# Fitting a minibinder to a DUF192 domain

The surface this binder covers is built mostly from β-strands, which offer backbone hydrogen bonds beside nonpolar side chains and histidines, with loops and a helix at the margins. It belongs to a DUF192 domain-containing protein from Pseudidiomarina.

Target sequence: MKQGRFILYHNNHCLWNDVLVMESFPQRLLGMLHQSGIPRQRAYWFPRCSAIHSWGMRFAIDVVGLNKQQQIVAVHRNIQPGRVIHIPAAASVIECEAGYPLPLESWQGFNLQFIQKEVTYG

Starting binder, 64 residues: LAALFEKNEEEEDEEDDEEVIFDSKKNPRKMRRFLKRMKKKANPETAAVLQILITMAEAIIAAQ

Structure prediction before any mutation:
């Protein structure tokens, strides 16, 4: 499973330092089942995704939609459990715990860059 | 929590569709209709999850 961080491309400001890339069905199914929340530096990034659900969640989330150029095209805050969200303009979706403290909405149109964490084998 | 729709690299995303948020308590019939539409395009693993959600939406509708 890929892991890394998301930054704003133009100034290298880090949005989340602990991003998990949710590419496979087991990762998508199991990602948050055991969580009572998401740590503030943790986000889940779903490539090739324009719709999500929040059934089975025990906490609210903030949702960010990215287009093919990884520009922010949608921000939805405080999504409660038991919802389905479709963002037609999104090519991928980022989810984090509700109440993200920085002004995501003012960054619509900005490019995010994913920086993959180096994997070291001993 | 799972992604419900995987975009295919060959599909253009020139859709004019509006963003929508479905709430299982407020609009379960519209949610079910959307989930069925997504299931038609989904890979088998995603389709199984979507079917579970469709069944839940149907149960909510029946209880109303």
């Amino acid at each position: 499973m890929k892991q890394g961080r998301f930054i704003l491309y133009h100034n290298n400001h880090c949005l989340w330092n602990d991003v998990l890339v949710m590419e496979s069905f087991p990762q998508r199914l199991l990602g948050m089942l055991h969580q009572s929340g998401i740590p503030r530096q943790r986000a889940y990034w779903f490539p090739r995704c324009s719709a999500i659900h929040s059934w089975g969640m025990r906490f609210a989330i903030d949702v960010v939609g990215l287009n093919k150029q990884q520009q922010i095209v949608a921000v939805h805050r405080n999504i409660q459990p038991g919802r389905v969200i479709h963002i037609p303009a999104a090519a991928s979706v980022i989810e984090c715990e509700a109440g993200y403290p920085l002004p995501l909405e003012s960054w619509q149109g900005f490019n995010l860059q994913f920086i993959q964490k180096e994997v070291t084998y001993g | 929590l799972a992604a419900l729709f995987e975009k295919n690299e060959e599909e253009e995303d020139e859709e004019d569709d509006e963003e929508v948020i479905f709430d299982s308590k407020k609009n379960p019939r519209k949610m079910r209709r959307f989930l069925k539409r997504m299931k038609k395009k989904a890979n088998p693993e995603t389709a199984a999850v979507l079917q579970i959600l469709i069944t839940m939406a149907e149960a909510i509708i029946a209880a109303q």

The binder lays its first strand along target residues 50–53 and its second along 84–86, while its two helices reach target Trp55 and Phe25. Nothing here is measured in a lab: structures and outcomes alike are computed. Every swap is in the binder, and each mutant is compared with the parent sequence, the best design so far.

## 1. Leu4Phe + Asp13Phe + Asp23Arg

Problem: With only these swaps, does predicted binding stay the same?

Solution: No, it falls sharply, and no reliable pose emerges. Binder Leu4 had nestled against target Ala51, Ile52, His53 and Val84, where a rigid ring may not fit. Binder Asp23 had a salt bridge to target Arg83, which arginine would probably repel, while binder Asp13 had no lasting contact. The blame cannot be divided.

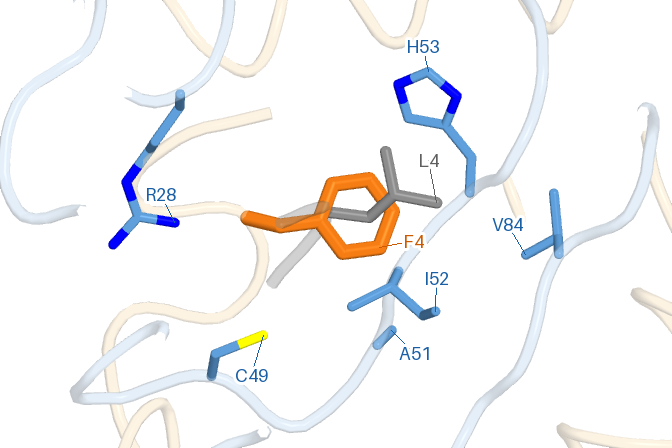
Leu4Phe, overlaid on the earlier pose near target Ala51, Ile52, His53 and Val84, with the old side chain gray, the new orange and target residues blue. These views use one predicted model apiece and draw its polar contacts as dashes; the text counts only contacts that most of the models share.

## 2. Leu1Arg + Leu4Ile + Leu53Phe

Problem: Which way does predicted binding move?

Solution: Downward, and the complex cannot be modelled with confidence. All three binder leucines had touched target His53, so added charge or bulk may disturb that neighborhood, though no swap is isolated.

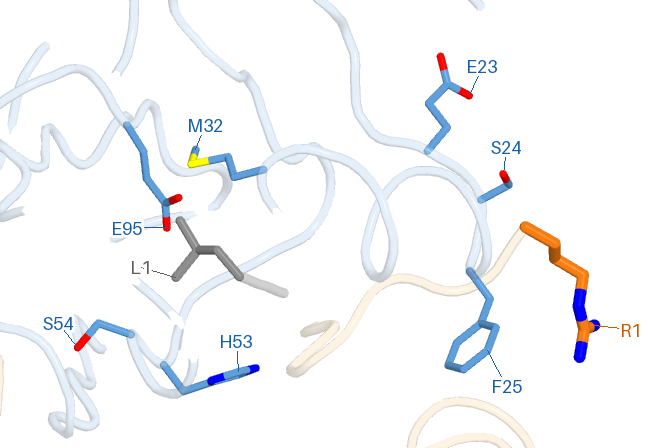
Leu1Arg, overlaid on the earlier pose near target His53 and Glu95.

## 3. Glu11Leu

Problem: Would modelled binding suffer from this swap?

Solution: No, it holds steady. This binder loop residue trades a glancing contact with target Lys68 for one with His86, so little seems at stake.

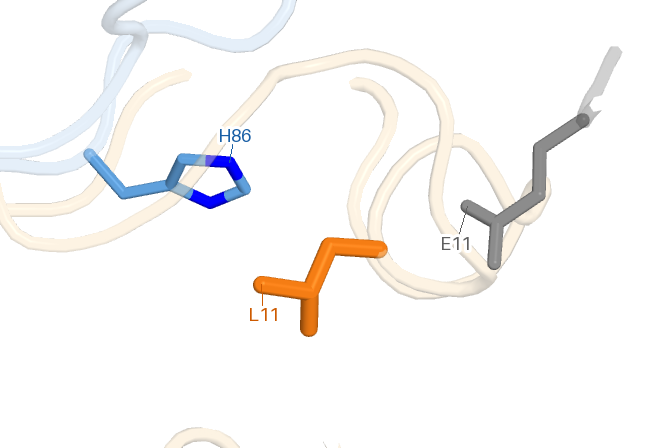
Glu11Leu near target His86, with the old binder overlaid on the new pose.

## 4. Asp16Leu

Problem: Does this mutant retain less predicted affinity than the parent sequence?

Solution: No, it holds more, and Leu16 is carried forward. The binder's loop aspartate had no stable partner, whereas leucine rests against target His86. Covering that ring with a nonpolar side chain apparently outweighs the contacts that binder Phe22 and Phe34 lose with target Val84.

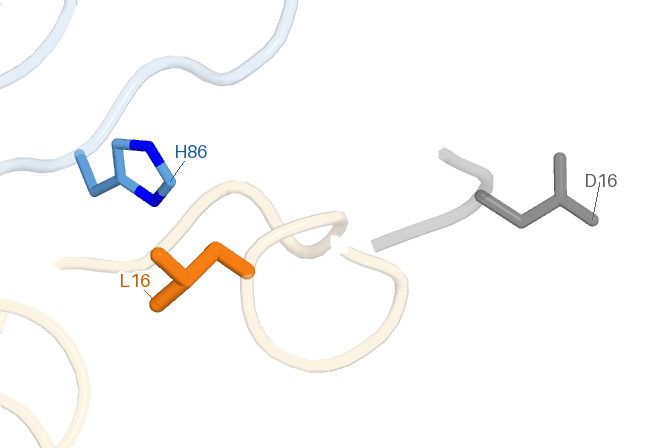
Asp16Leu near target His86, with the old binder overlaid on the new pose.

## 5. Leu4Ile

Problem: What verdict would you give this swap alone?

Solution: Neutral; predicted binding is flat, and leucine stays. The isoleucine only grazes target Ala51, giving up leucine's backbone hydrogen bond and packing. The contacts do not explain why this costs nothing.

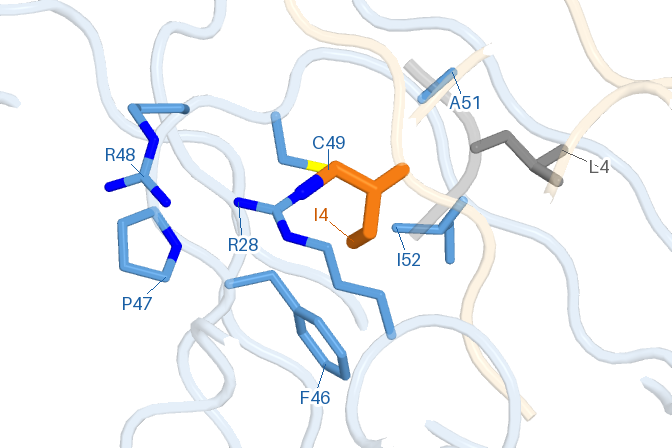
Leu4Ile near target Cys49, Ala51 and Ile52.

## 6. Leu1Gly + Ala2Gly + Leu4Ile

Problem: If these were the only differences, would predicted binding be unchanged?

Solution: No, it rises greatly, and all three enter the parent sequence. Both binder glycines form backbone hydrogen bonds with target His53, and Gly1 also bonds to target Glu95. Ile4 now makes all of leucine's contacts. Binder Ala3 gains a backbone bond to target Arg28, and binder Phe5 gains one to target Ala51 plus packing on His86.

Shedding side chains plausibly lets the strand settle closer. Since Leu4Ile alone was neutral, the glycines probably matter, but neither is tested separately.

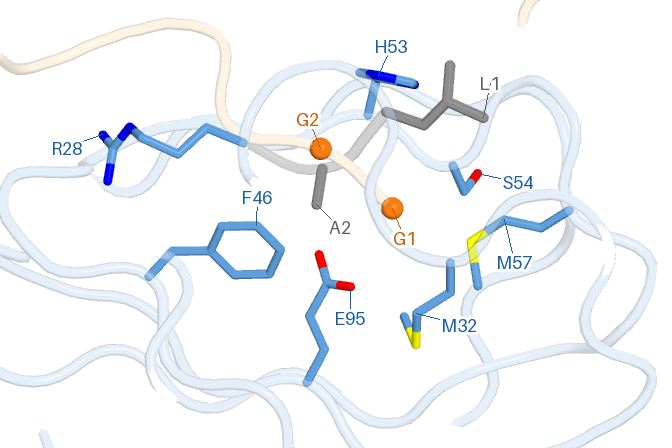
Leu1Gly + Ala2Gly near target Arg28, His53 and Glu95, with the old binder overlaid on the new pose.

## 7. Ile4Lys

Problem: In which direction does modelled binding go?

Solution: Steeply downward, leaving no dependable pose. Binder Ile4 had filled the largely nonpolar site formed by target Ala51, Ile52, His53 and Val84. Burying a charge there is probably too costly.

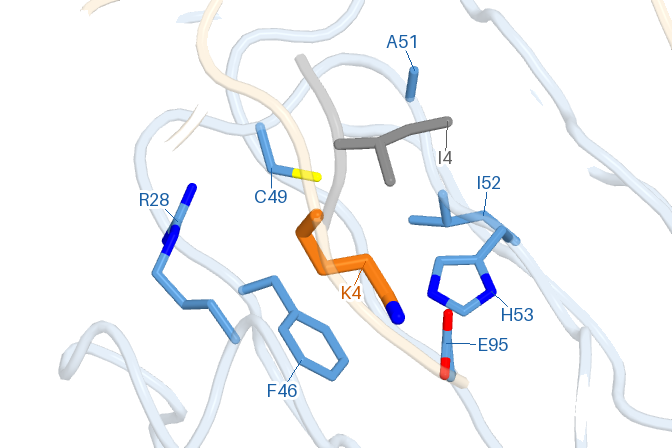
Ile4Lys near target Ala51, Ile52 and His53.

## 8. Gly1Ala + Phe5Glu + Glu19Ala

Problem: Would this trio harm predicted binding?

Solution: Yes, it suffers. Binder Ala1 touches target Glu95 but lacks glycine's hydrogen bonds. Binder Glu5 finds polar contacts with target Arg28, Ser50 and Ala51, yet loses the backbone-to-backbone pairing and the His86 packing. Binder Ala19 cannot hydrogen-bond to target His76. Any of these losses could contribute.

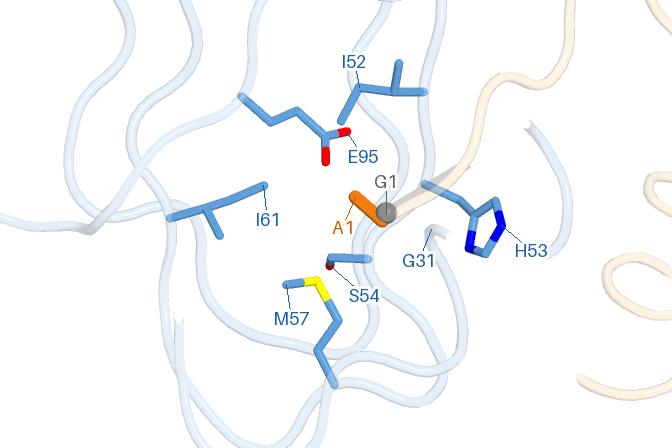
Gly1Ala near target His53 and Glu95.

## 9. Leu16Phe

Problem: Is less affinity predicted for this mutant?

Solution: Yes, it retains less. Phenylalanine still lies against target His86, but binder Phe5 loses a hydrogen bond to target Ser50, and binder Lys7 leaves target Pro88. The larger ring may displace these neighbors.

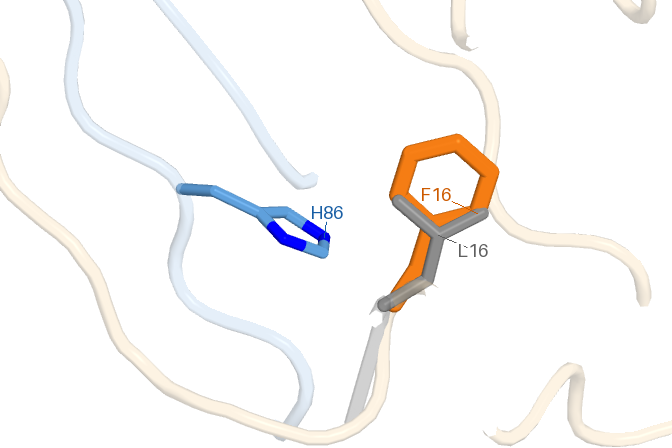
Leu16Phe beside target His86.

## 10. Lys7Pro + Ile21Val + Met56Lys

Problem: How would you judge this combination?

Solution: Neutral; computed binding is level, so the parent sequence stands. Binder Pro7 exchanges a hydrogen bond to target Ser50 and contact with Pro88 for packing on target Arg48, Cys49, Ser50 and Ala91. Binder Val21 keeps target Ile85 but loses His76, and binder Lys56 still meets target Trp55. Gains and losses may cancel.

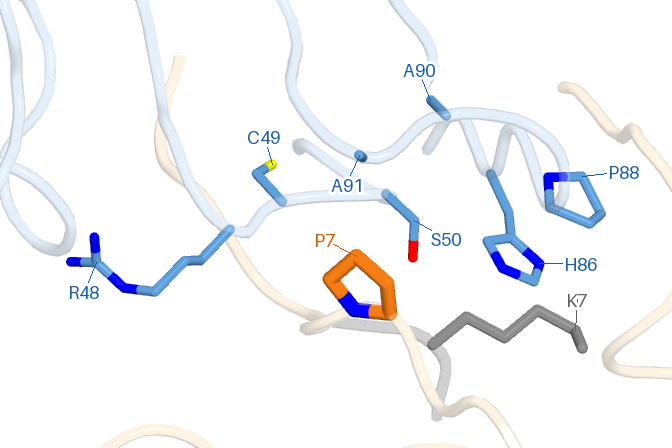
Lys7Pro near target Arg48, Cys49, Ser50 and Ala91.

## 11. Thr46Phe

Problem: With this one difference, does predicted binding remain the same?

Solution: No, it increases, and the swap is kept. In the binder's second helix, threonine had brushed target Phe25, while phenylalanine brushes target Arg28 and Arg48. Binder Met31 also regains contact with target Arg83. Aromatic rings can suit arginine, but contacts this faint do not explain the gain.

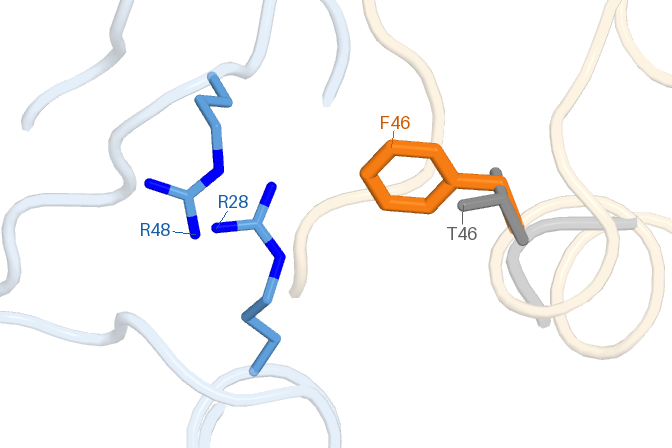
Thr46Phe near target Arg28 and Arg48.

## 12. Glu6Gln

Problem: Where does predicted binding move?

Solution: Nowhere, so glutamate stays. Both versions of this binder loop residue lean on target Arg48, suggesting that the negative charge adds little.

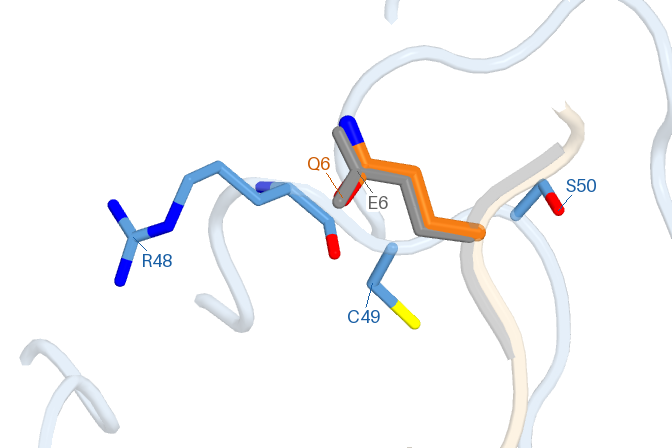
Glu6Gln near target Arg48.

## 13. Ser24Ala

Problem: Is binding expected to suffer?

Solution: No, it holds steady, and serine stays. Alanine preserves this binder loop's packing on target Trp55 and its backbone bond with Gly82. The hydroxyl's additional bond to target Gly82 is lost and seems dispensable here.

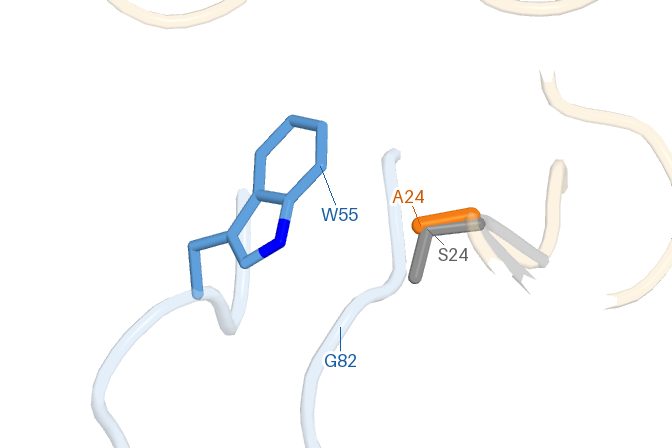
Ser24Ala near target Trp55 and Gly82.

## 14. Lys7Pro + Ile21Val + Ser24Ala

Problem: Does this mutant keep less modelled affinity than the parent sequence?

Solution: Yes, it keeps less. Binder Pro7 again packs more widely but, having no backbone NH, drops the bond to target Ser50. Binder Val21 loses target His76, Ala24 loses the hydroxyl bond, and Phe5 loses bonds to target Ser50 and Ala51. Each swap appeared earlier in a neutral mutant, so small costs may add up, though the parent has also changed since mutant 10.

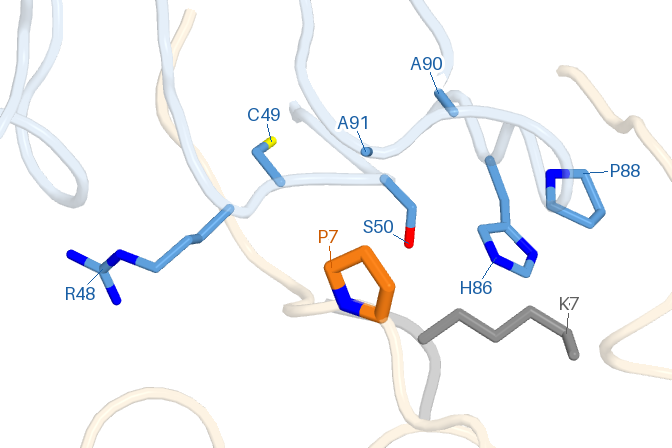
Lys7Pro near target Arg48, Cys49, Ser50 and Pro88.

## 15. Leu53Ile

Problem: What is your verdict on this swap?

Solution: Neutral; predicted binding is flat, and leucine stays. Either isomer in the binder's second helix covers target His53 and Trp55, so branching appears unimportant.

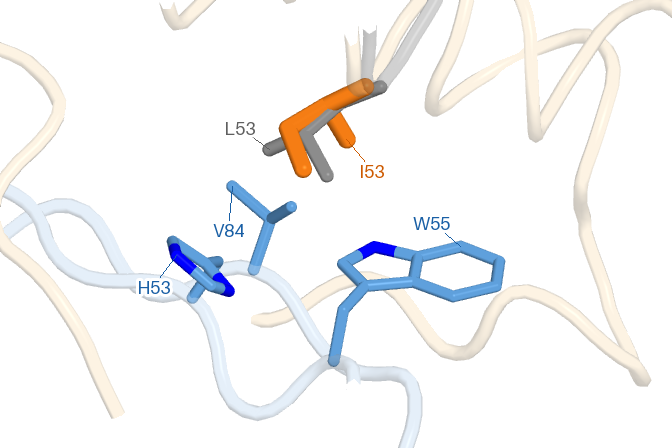
Leu53Ile near target His53 and Trp55.

## 16. Ile4Met

Problem: Would computed binding stay the same with only this change?

Solution: Yes, and isoleucine stays. Methionine keeps the backbone bond to target Ala51 and the same four packing partners, suggesting that the site accepts several medium-sized nonpolar shapes.

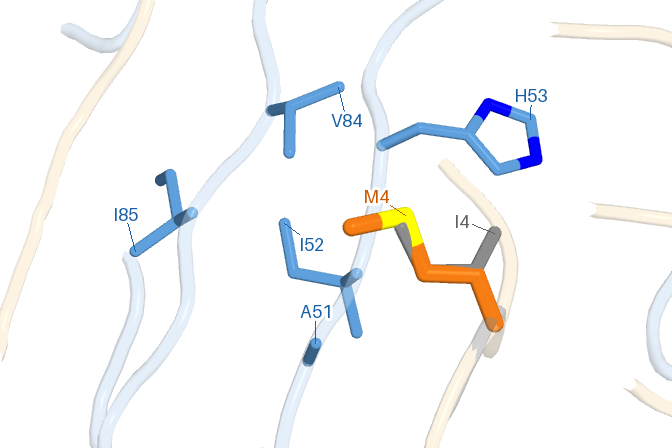
Ile4Met near target Ala51, Ile52, His53 and Val84.

## 17. Met56Trp

Problem: Which direction does predicted binding take?

Solution: Neither, so methionine stays. The binder's tryptophan keeps target Trp55 and reaches Gly82, but binder Ile4, Met31 and Met38 each lose a contact, perhaps offsetting the wider coverage.

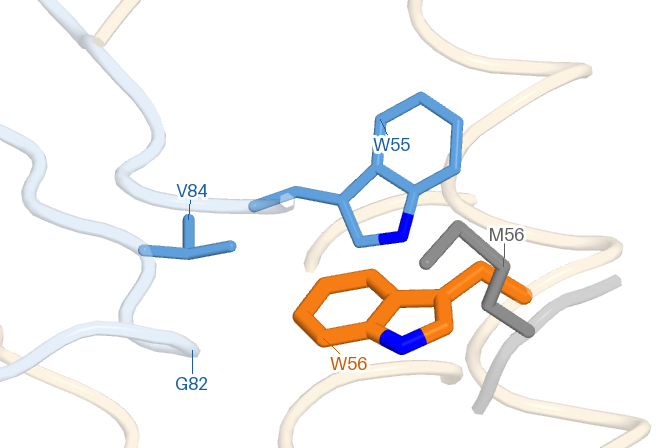
Met56Trp near target Trp55 and Gly82.

## What this target wants

The best design is mutant 11, carrying Leu1Gly + Ala2Gly + Leu4Ile + Asp16Leu + Thr46Phe. It has a confidently modelled interface and is predicted to bind far better than the start.

Final binder: GGAIFEKNEEEEDEELDEEVIFDSKKNPRKMRRFLKRMKKKANPEFAAVLQILITMAEAIIAAQ

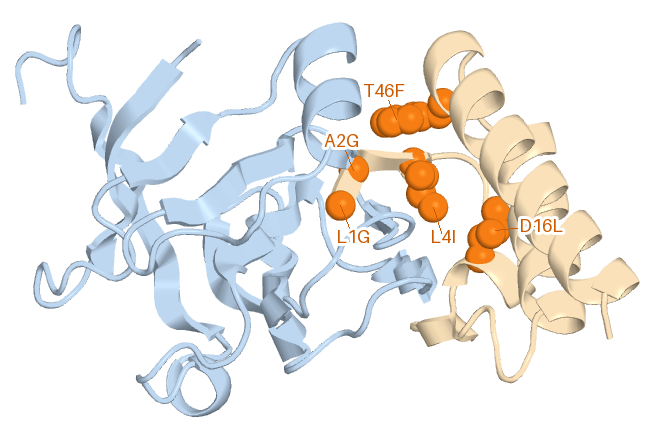
The final complex, with the target pale blue, the binder pale orange and side chains that differ from the start as orange spheres.

The predictions favor two binder strands paired with the target's backbone. The first does best with glycines at positions 1 and 2 beside target His53, and a medium-sized nonpolar residue at position 4. Binder Phe5 and Leu16 cover target His86. Phenylalanine is also favored at binder position 46, for unclear reasons.

Around the second strand, the best design keeps binder Glu19 bonded to target His76, Ile21 against target Ile85, and Asp23 paired with target Arg83, though none is tested alone. Binder Met31, Leu53, Met56 and Ile60 surround target Trp55, with some latitude at positions 53 and 56.

The predictions argue against lysine at binder position 4 and phenylalanine at 16. Less certainly, they disfavor combinations that add bulk at the start of the first strand, reverse the charge facing target Arg83, or weaken backbone pairing with target Ser50 and Ala51.